The target is a DUF7660 domain-containing protein from Actinomycetes.

Target sequence: MRQNNTSPAAAEAVATREDLARYVEALHAELISGAVWENDRLDRFLGALASWIKSSPGYYTNTGRPAPDDASWSFFANALGAATIYE

Starting minibinder sequence: MSEEEIIEKARKLVGPLTPEEREAYEEAARAIVRMPKKSGKFSDDDIILIIVLIVSYIKPPLNQ

In silico complex, binder last:
């Protein structure tokens, strides 16, 4: 189950390098506390991250937003949260 | 810095990876580097820090 500090809303709120670091720390704490991620190995997690980023233009197009020049600190936070479960 | 230089610099900072992890690392790092080079909001150092931050925090829990 995803915590409030790692939720999609929390990822969307990430605006700075420091915010991203805190988001990553929250993901780390989630794992330490016993959360079960679909992508529970580093190679799977990194592969999912790459795949989600490559597929993200479709996500933004479906929501009426311009793809790739939307990259922001929150983009990277969203990608990380998705990588825990994305196939 | 070139894409390849950024990827290798960050890889050296994250420590040893298995062959499978290294292959996935290169895919993820390349995807990260290729996102928003045109915005000008992310320096090469920022991109390196993003990669290192991600791998360094996630690597230890997942390798347990």
């Amino acid at each position: 189950m995803r915590q409030n500090n790692t939720s999609p809303a929390a990822a969307e709120a990430v605006a700075t390098r420091e915010d991203l670091a805190r988001y990553v720390e929250a993901l780390h704490a989630e794992l330490i506390s016993g959360a079960v991620w679909e992508n529970d190995r580093l190679d799977r997690f990194l592969g999912a991250l790459a795949s989600w980023i490559k597929s993200s233009p479709g996500y933004y197009t479906n929501t009426g937003r311009p793809a790739p020049d939307d990259a922001s600190w929150s983009f990277f936070a969203n990608a990380l949260g998705a990588a825990t479960i994305y196939e | 810095m070139s894409e390849e230089e950024i990827i290798e610099k960050a890889r050296k900072l994250v420590g040893p990876l298995t062959p499978e992890e290294r292959e996935a690392y290169e895919e993820a790092a390349r995807a990260i580097v290729r996102m928003p080079k045109k915005s000008g909001k992310f320096s090469d150092d920022d991109i390196i820090l993003i990669i290192v931050l991600i791998v360094s925090y996630i690597k230890p829990p997942l390798n347990q």

All structures here are predicted, and every effect on binding is computed from them rather than measured.

Problem: The starting design is the first reference. How is Ile58→Ala, in the binder's third helix, predicted to change binding?

Solution: It erodes predicted binding. Isoleucine rests against target Trp37 and Phe45, whereas alanine reaches only Phe45, and contacts elsewhere with target Leu20 and Trp73 disappear. This aromatic patch probably needs more nonpolar surface than a methyl group offers. Ile58 stays.

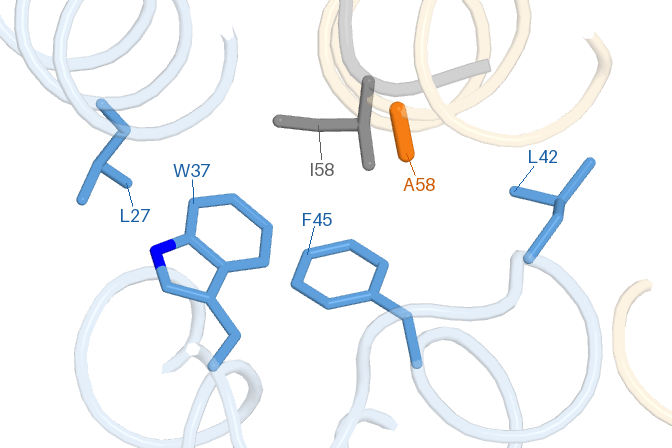
Ile58→Ala near target Leu27, Trp37, Leu42 and Phe45, with the old side chain gray, the new one orange and target residues blue. In every panel, a dashed line is a polar contact in that particular model; some don't hold up in repeat predictions, and the text doesn't count them.

Problem: Choose one label for the predicted effect of Ala24→Lys, in the binder's second helix: beneficial, detrimental or neutral.

Solution: Neutral. Lysine keeps alanine's contacts with target Asp43 and Leu46 and adds Gly47. No salt bridge to Asp43 appears, which may be why the charge brings nothing. The reference is unchanged.

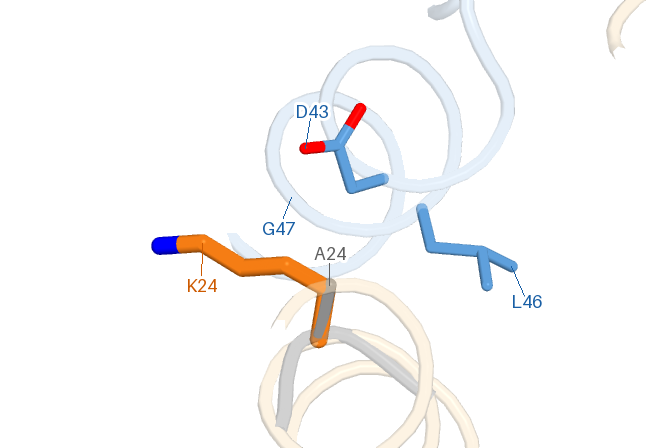
Ala24→Lys beside target Asp43, Leu46 and Gly47.

Problem: Would Ile54→Ala, in the third helix, be expected to make the binder bind any differently from the reference?

Solution: Yes, far more strongly in the prediction. Isoleucine presses on target Leu49 and Leu80, while alanine only grazes these, Phe45 and Leu46. Elsewhere a few contacts vanish, but binder Ala31 gains target Ala50 and Lys54, and binder Val55 gains target Leu42. The smaller residue plausibly lets both helices settle into a better fit. Ala54 is carried forward in the new reference.

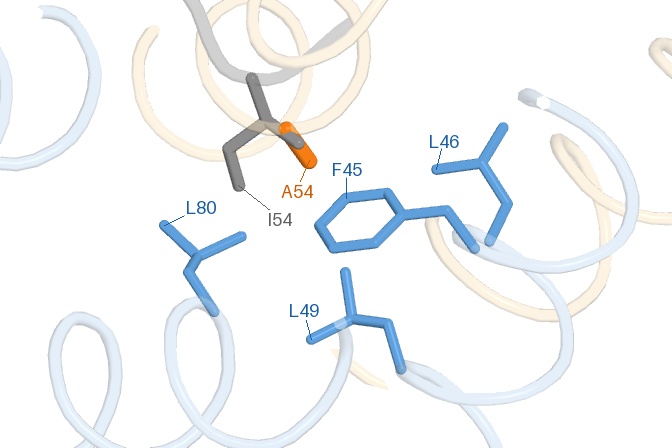
Ile54→Ala among target Phe45, Leu46, Leu49 and Leu80.

Problem: Should Tyr57→Val, in the binder's third helix, be considered a predicted downgrade from the reference?

Solution: No, an upgrade. Tyrosine lies against target Leu27, His28, Leu31, Phe45 and Thr84. Valine meets target Val24, Leu27, Trp37 and Phe45, keeping the backbone hydrogen bond to His28, and binder Ile58 gains contact with target Trp37. Removing the bulky, polar-tipped ring may ease the fit into this largely hydrophobic patch. Val57 joins Ala54 in the reference.

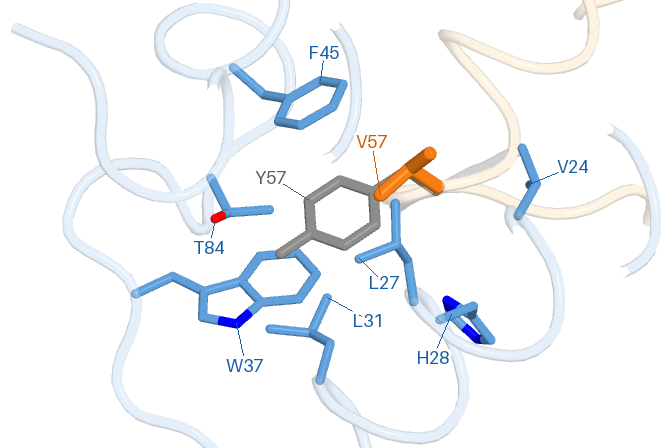
Tyr57→Val among target Val24, Leu27, His28, Leu31, Trp37, Phe45 and Thr84.

Problem: With Tyr25→Val in its second helix, is the binder predicted to bind less or more avidly than the reference?

Solution: About equally avidly, as modelled. Tyrosine only brushes target Leu46. Valine packs against it, but binder Val55 loses that same leucine and binder Glu21 loses target Asp43, so the changes may cancel. Tyr25 stays.

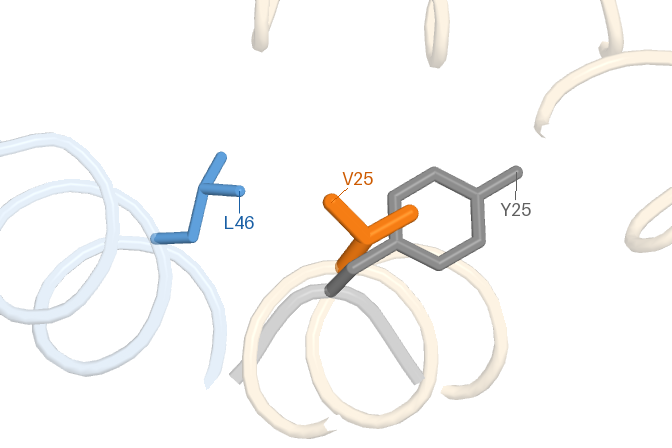
Tyr25→Val beside target Leu46.

Problem: Explain briefly how Lys37→Tyr, in the loop between the binder's second and third helices, changes predicted binding.

Solution: It leaves predicted binding as is. Lysine skims target Asp70, Ala71 and Phe76, and tyrosine finds no consistent partner. An aromatic ring presumably offers little without a surface to cover. Lys37 stays.

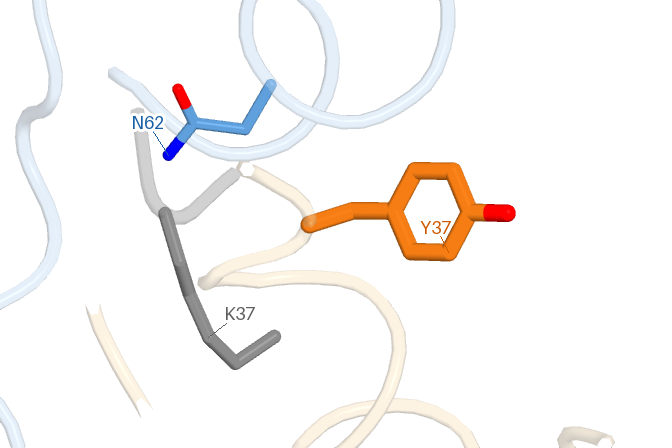
Lys37→Tyr near target Asn62, with the old binder laid onto the new pose.

Problem: Is Leu49→Glu, in the binder's third helix, computed to be beneficial, detrimental or neutral?

Solution: Neutral. Both side chains lean on target Arg17. Glutamate could pair with that positive charge, but it forms no salt bridge in the model and seems merely to replace leucine's packing. The reference stands.

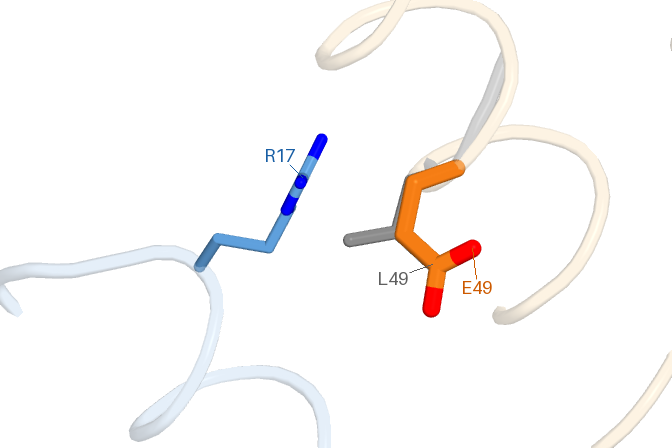
Leu49→Glu beside target Arg17.

Problem: Would Val57→Ile, in the binder's third helix, make predicted binding any different from the reference?

Solution: No, essentially no different. Isoleucine retains valine's contacts with target Val24, Leu27, Trp37 and Phe45 and the backbone bond to His28, and also reaches Leu80. The extra carbon apparently fits without being needed. Val57 stays.

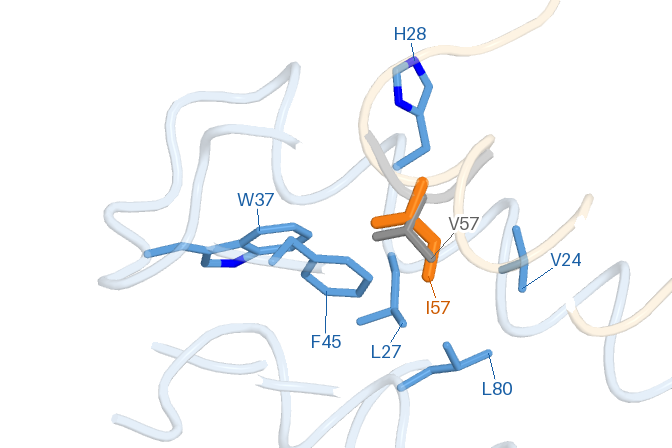
Val57→Ile among target Val24, Leu27, His28, Trp37, Phe45 and Leu80.

Problem: We would like to know whether Val57→Ala, at the same binder position, counts as a predicted downgrade.

Solution: No, essentially a lateral move. Alanine gives up target Val24, Leu27 and Trp37, keeping Phe45 and the backbone bond to His28. Since alanine, valine and isoleucine fare alike, the earlier gain probably comes from removing tyrosine rather than from valine's own packing. The reference keeps valine.

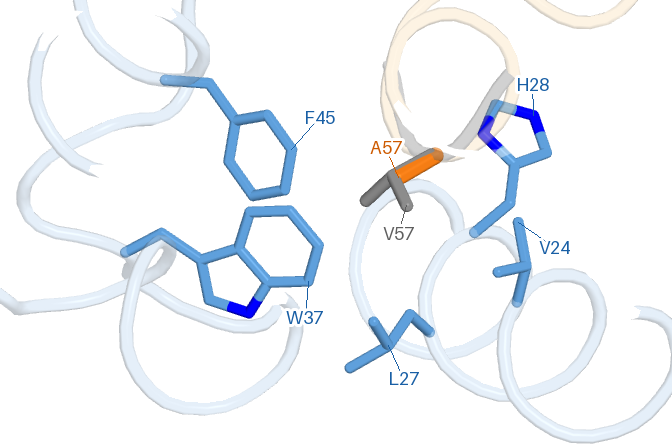
Val57→Ala among target Val24, Leu27, His28, Trp37 and Phe45.

Problem: Should we expect less or more avid binding from Met35→Leu, just after the binder's second helix?

Solution: Equally avid binding is predicted. Methionine touches target Ile53, Gly58, Tyr59 and Phe75, and leucine trades the first two for Phe76. Either hydrophobic side chain seems to suit this aromatic-rich surface. Met35 stays.

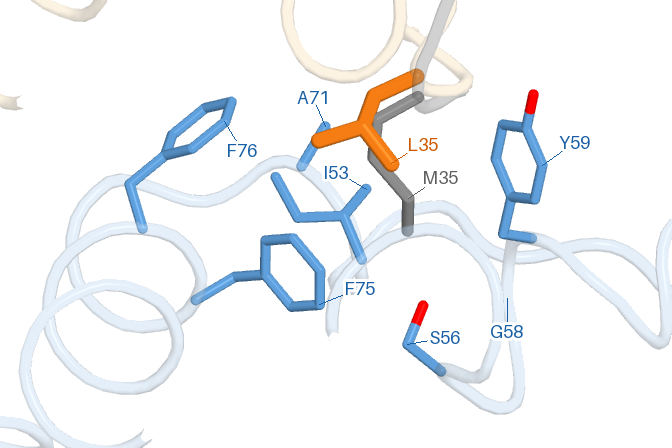
Met35→Leu near target Ile53, Gly58, Tyr59, Phe75 and Phe76.

Problem: Say what Pro60→His, in the binder's tail, does to predicted binding.

Solution: Predicted binding holds steady. Proline sits against target His28, which histidine scarcely reaches. Contacts gained elsewhere, including binder Lys59 with target Leu42, might compensate. The mutation is not kept.

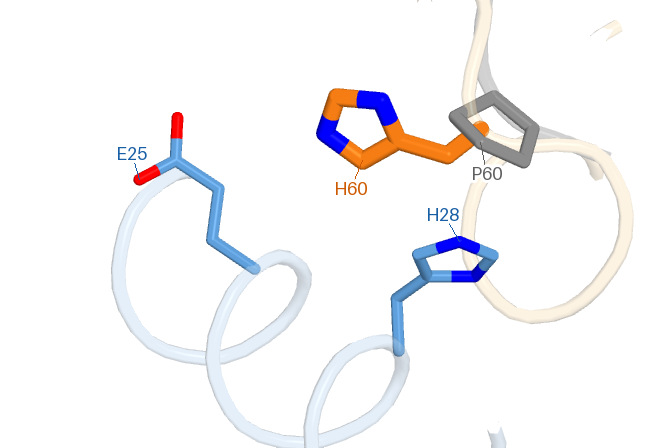
Pro60→His near target Glu25 and His28.

Problem: Which label fits the prediction for Lys38→Arg, in the binder's connecting loop: beneficial, detrimental or neutral?

Solution: Neutral. Lysine contacts target Asp70 and makes a backbone hydrogen bond to it, while arginine merely brushes target Ala67. Binder Met35 gains target Phe76, so the lost bond may be either dispensable or offset. Lys38 stays.

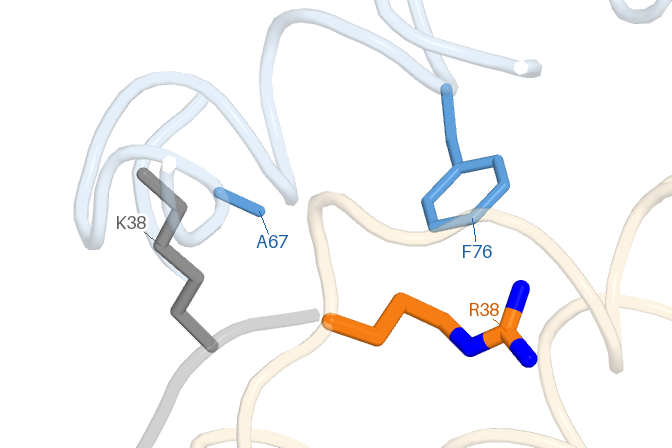
Lys38→Arg near target Ala67 and Phe76, with the old binder laid onto the new pose.

Problem: Would the binder be expected to bind any differently with Lys37→Gln in that loop?

Solution: No, the prediction is much the same. Like lysine, glutamine makes only glancing contact with target Asp70 and Ala71, suggesting that the positive charge contributes little. The reference is retained.

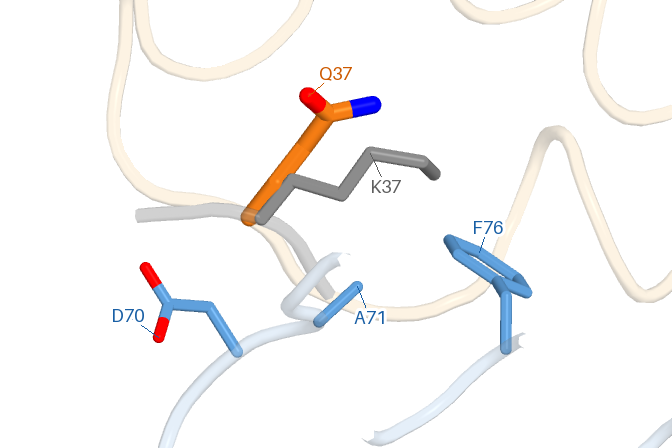
Lys37→Gln near target Asp70, Ala71 and Phe76.

Problem: Is Lys37→Arg, at the same binder position, a predicted downgrade from the reference?

Solution: No, a sideways step. Arginine preserves the charge but also hardly touches target Asp70 and Ala71. Tyrosine, glutamine and arginine all match lysine, as one would expect at the edge of an interface. Lys37 stays.

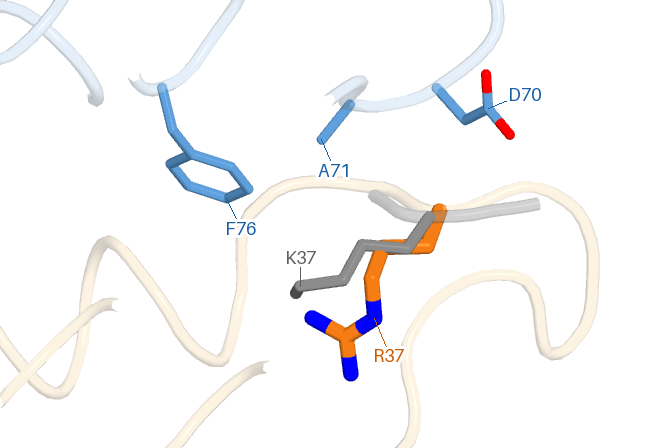
Lys37→Arg near target Asp70, Ala71 and Phe76.

Problem: Does Arg34→Ile, at the end of the binder's second helix, give less or more avid binding in the model?

Solution: Modelled binding is about equally avid. Arginine lies against target Tyr59, which isoleucine only grazes. Nearby, target Phe76 loses binder Phe42 and gains binder Pro36, part of a reshuffle with no evident net effect. Arg34 stays.

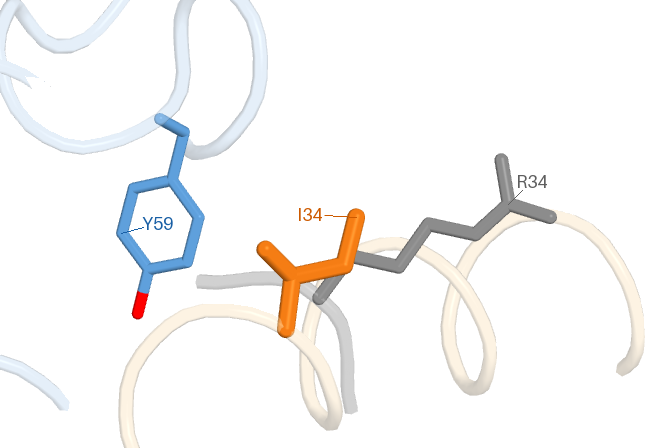
Arg34→Ile beside target Tyr59.

Problem: How does Ile58→Phe, in the binder's third helix, alter computed binding?

Solution: It leaves computed binding about where it is. In the current reference, isoleucine covers target Trp37, Asp40, Arg41, Leu42 and Phe45, and phenylalanine adds Leu31. Binder Val55, however, loses target Leu42 and Leu46. Together with the first round, this suggests that hydrophobic bulk matters here more than exact shape. Ile58 stays.

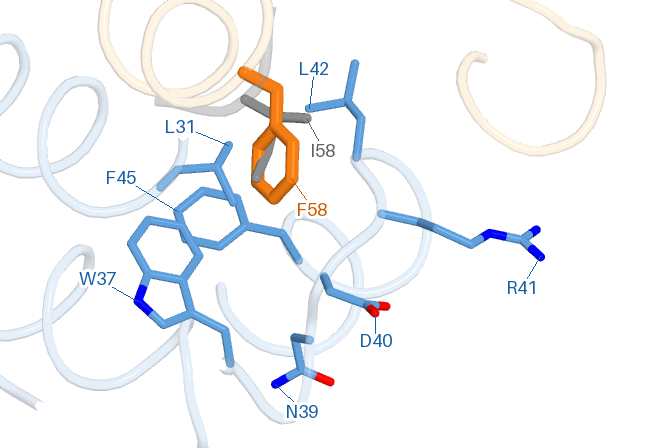
Ile58→Phe among target Leu31, Trp37, Asp40, Arg41, Leu42 and Phe45.

Problem: Label the predicted effect of Ala54→Trp, in the binder's third helix, as beneficial, detrimental or neutral.

Solution: Detrimental, by a wide margin. Where alanine hardly meets the target, tryptophan contacts target Leu49, Ile53, Phe76, Ala79 and Leu80 and hydrogen-bonds to the backbone of Phe76. These added contacts do not explain the loss. Since isoleucine also does far worse than alanine, bulk here probably keeps the helix from seating well. Ala54 stays.

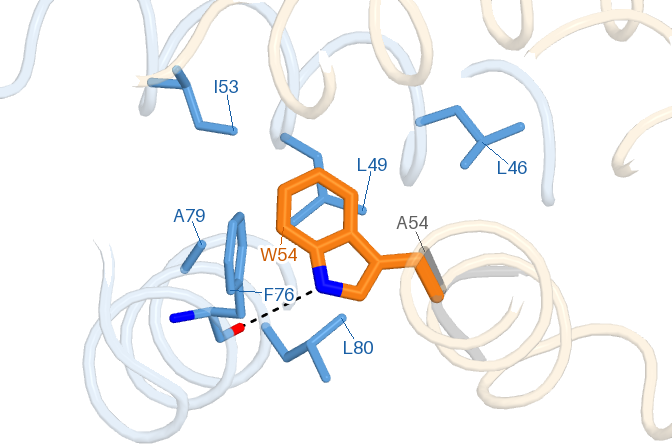
Ala54→Trp among target Leu46, Leu49, Ile53, Phe76, Ala79 and Leu80.

Problem: Would Arg34→Asn, in the binder's second helix, shift predicted binding away from the reference?

Solution: No, not appreciably. Asparagine rests on target Tyr59 as arginine does. With isoleucine also tolerated, neither length nor charge seems necessary here. Arg34 stays.

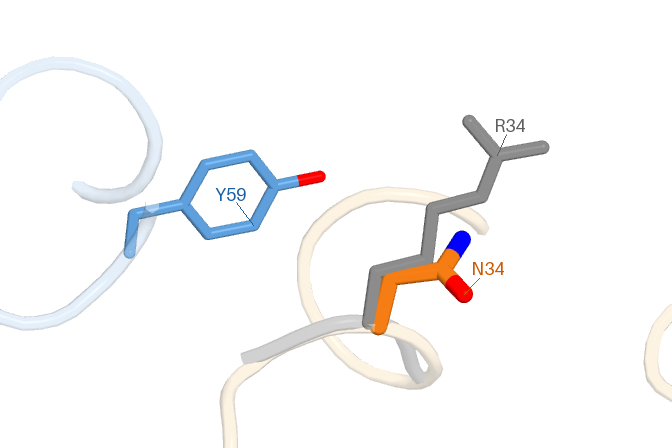
Arg34→Asn beside target Tyr59.

The best design in the series carries Ile54→Ala and Tyr57→Val. Its interface is modelled with confidence, and its predicted binding ranks far above that of the start.

Final sequence: MSEEEIIEKARKLVGPLTPEEREAYEEAARAIVRMPKKSGKFSDDDIILIIVLAVSVIKPPLNQ

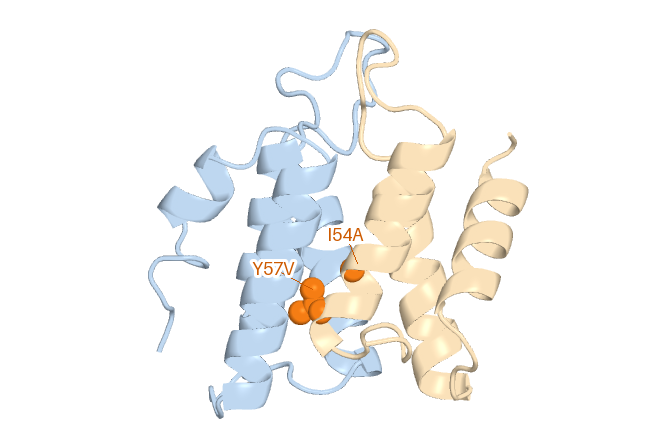
The final complex, with the target pale blue, the binder pale orange and the side chains of binder Ala54 and Val57 as orange spheres.

The predictions favor a binder that lays two helices across the target's hydrophobic face. On the second helix, Ala24 and Ala28 meet target Leu46, Ala31 meets target Ala50 and Ile53, and Ile32 meets target Phe76. Binder Met35, Phe42 and Ile50 together cover target Tyr59, Trp73, Phe75 and Phe76. Binder Leu53 lies on target Leu20, Ala21 and Val24, and binder Asp46 forms a salt bridge with target Arg17. Most of these positions are not varied, so their roles rest on the modelled structure alone.

The clearest preferences concern size along the binder's third helix: tiny alanine at 54, a small or medium aliphatic residue at 57, and a large hydrophobic one, isoleucine or phenylalanine, at 58. The mutations tried at binder positions 24, 25, 34, 35, 37, 38, 49 and 60 make little computed difference. The predictions argue against bulk at 54, tyrosine at 57 and alanine at 58, and against assuming that more contacts mean a better fit.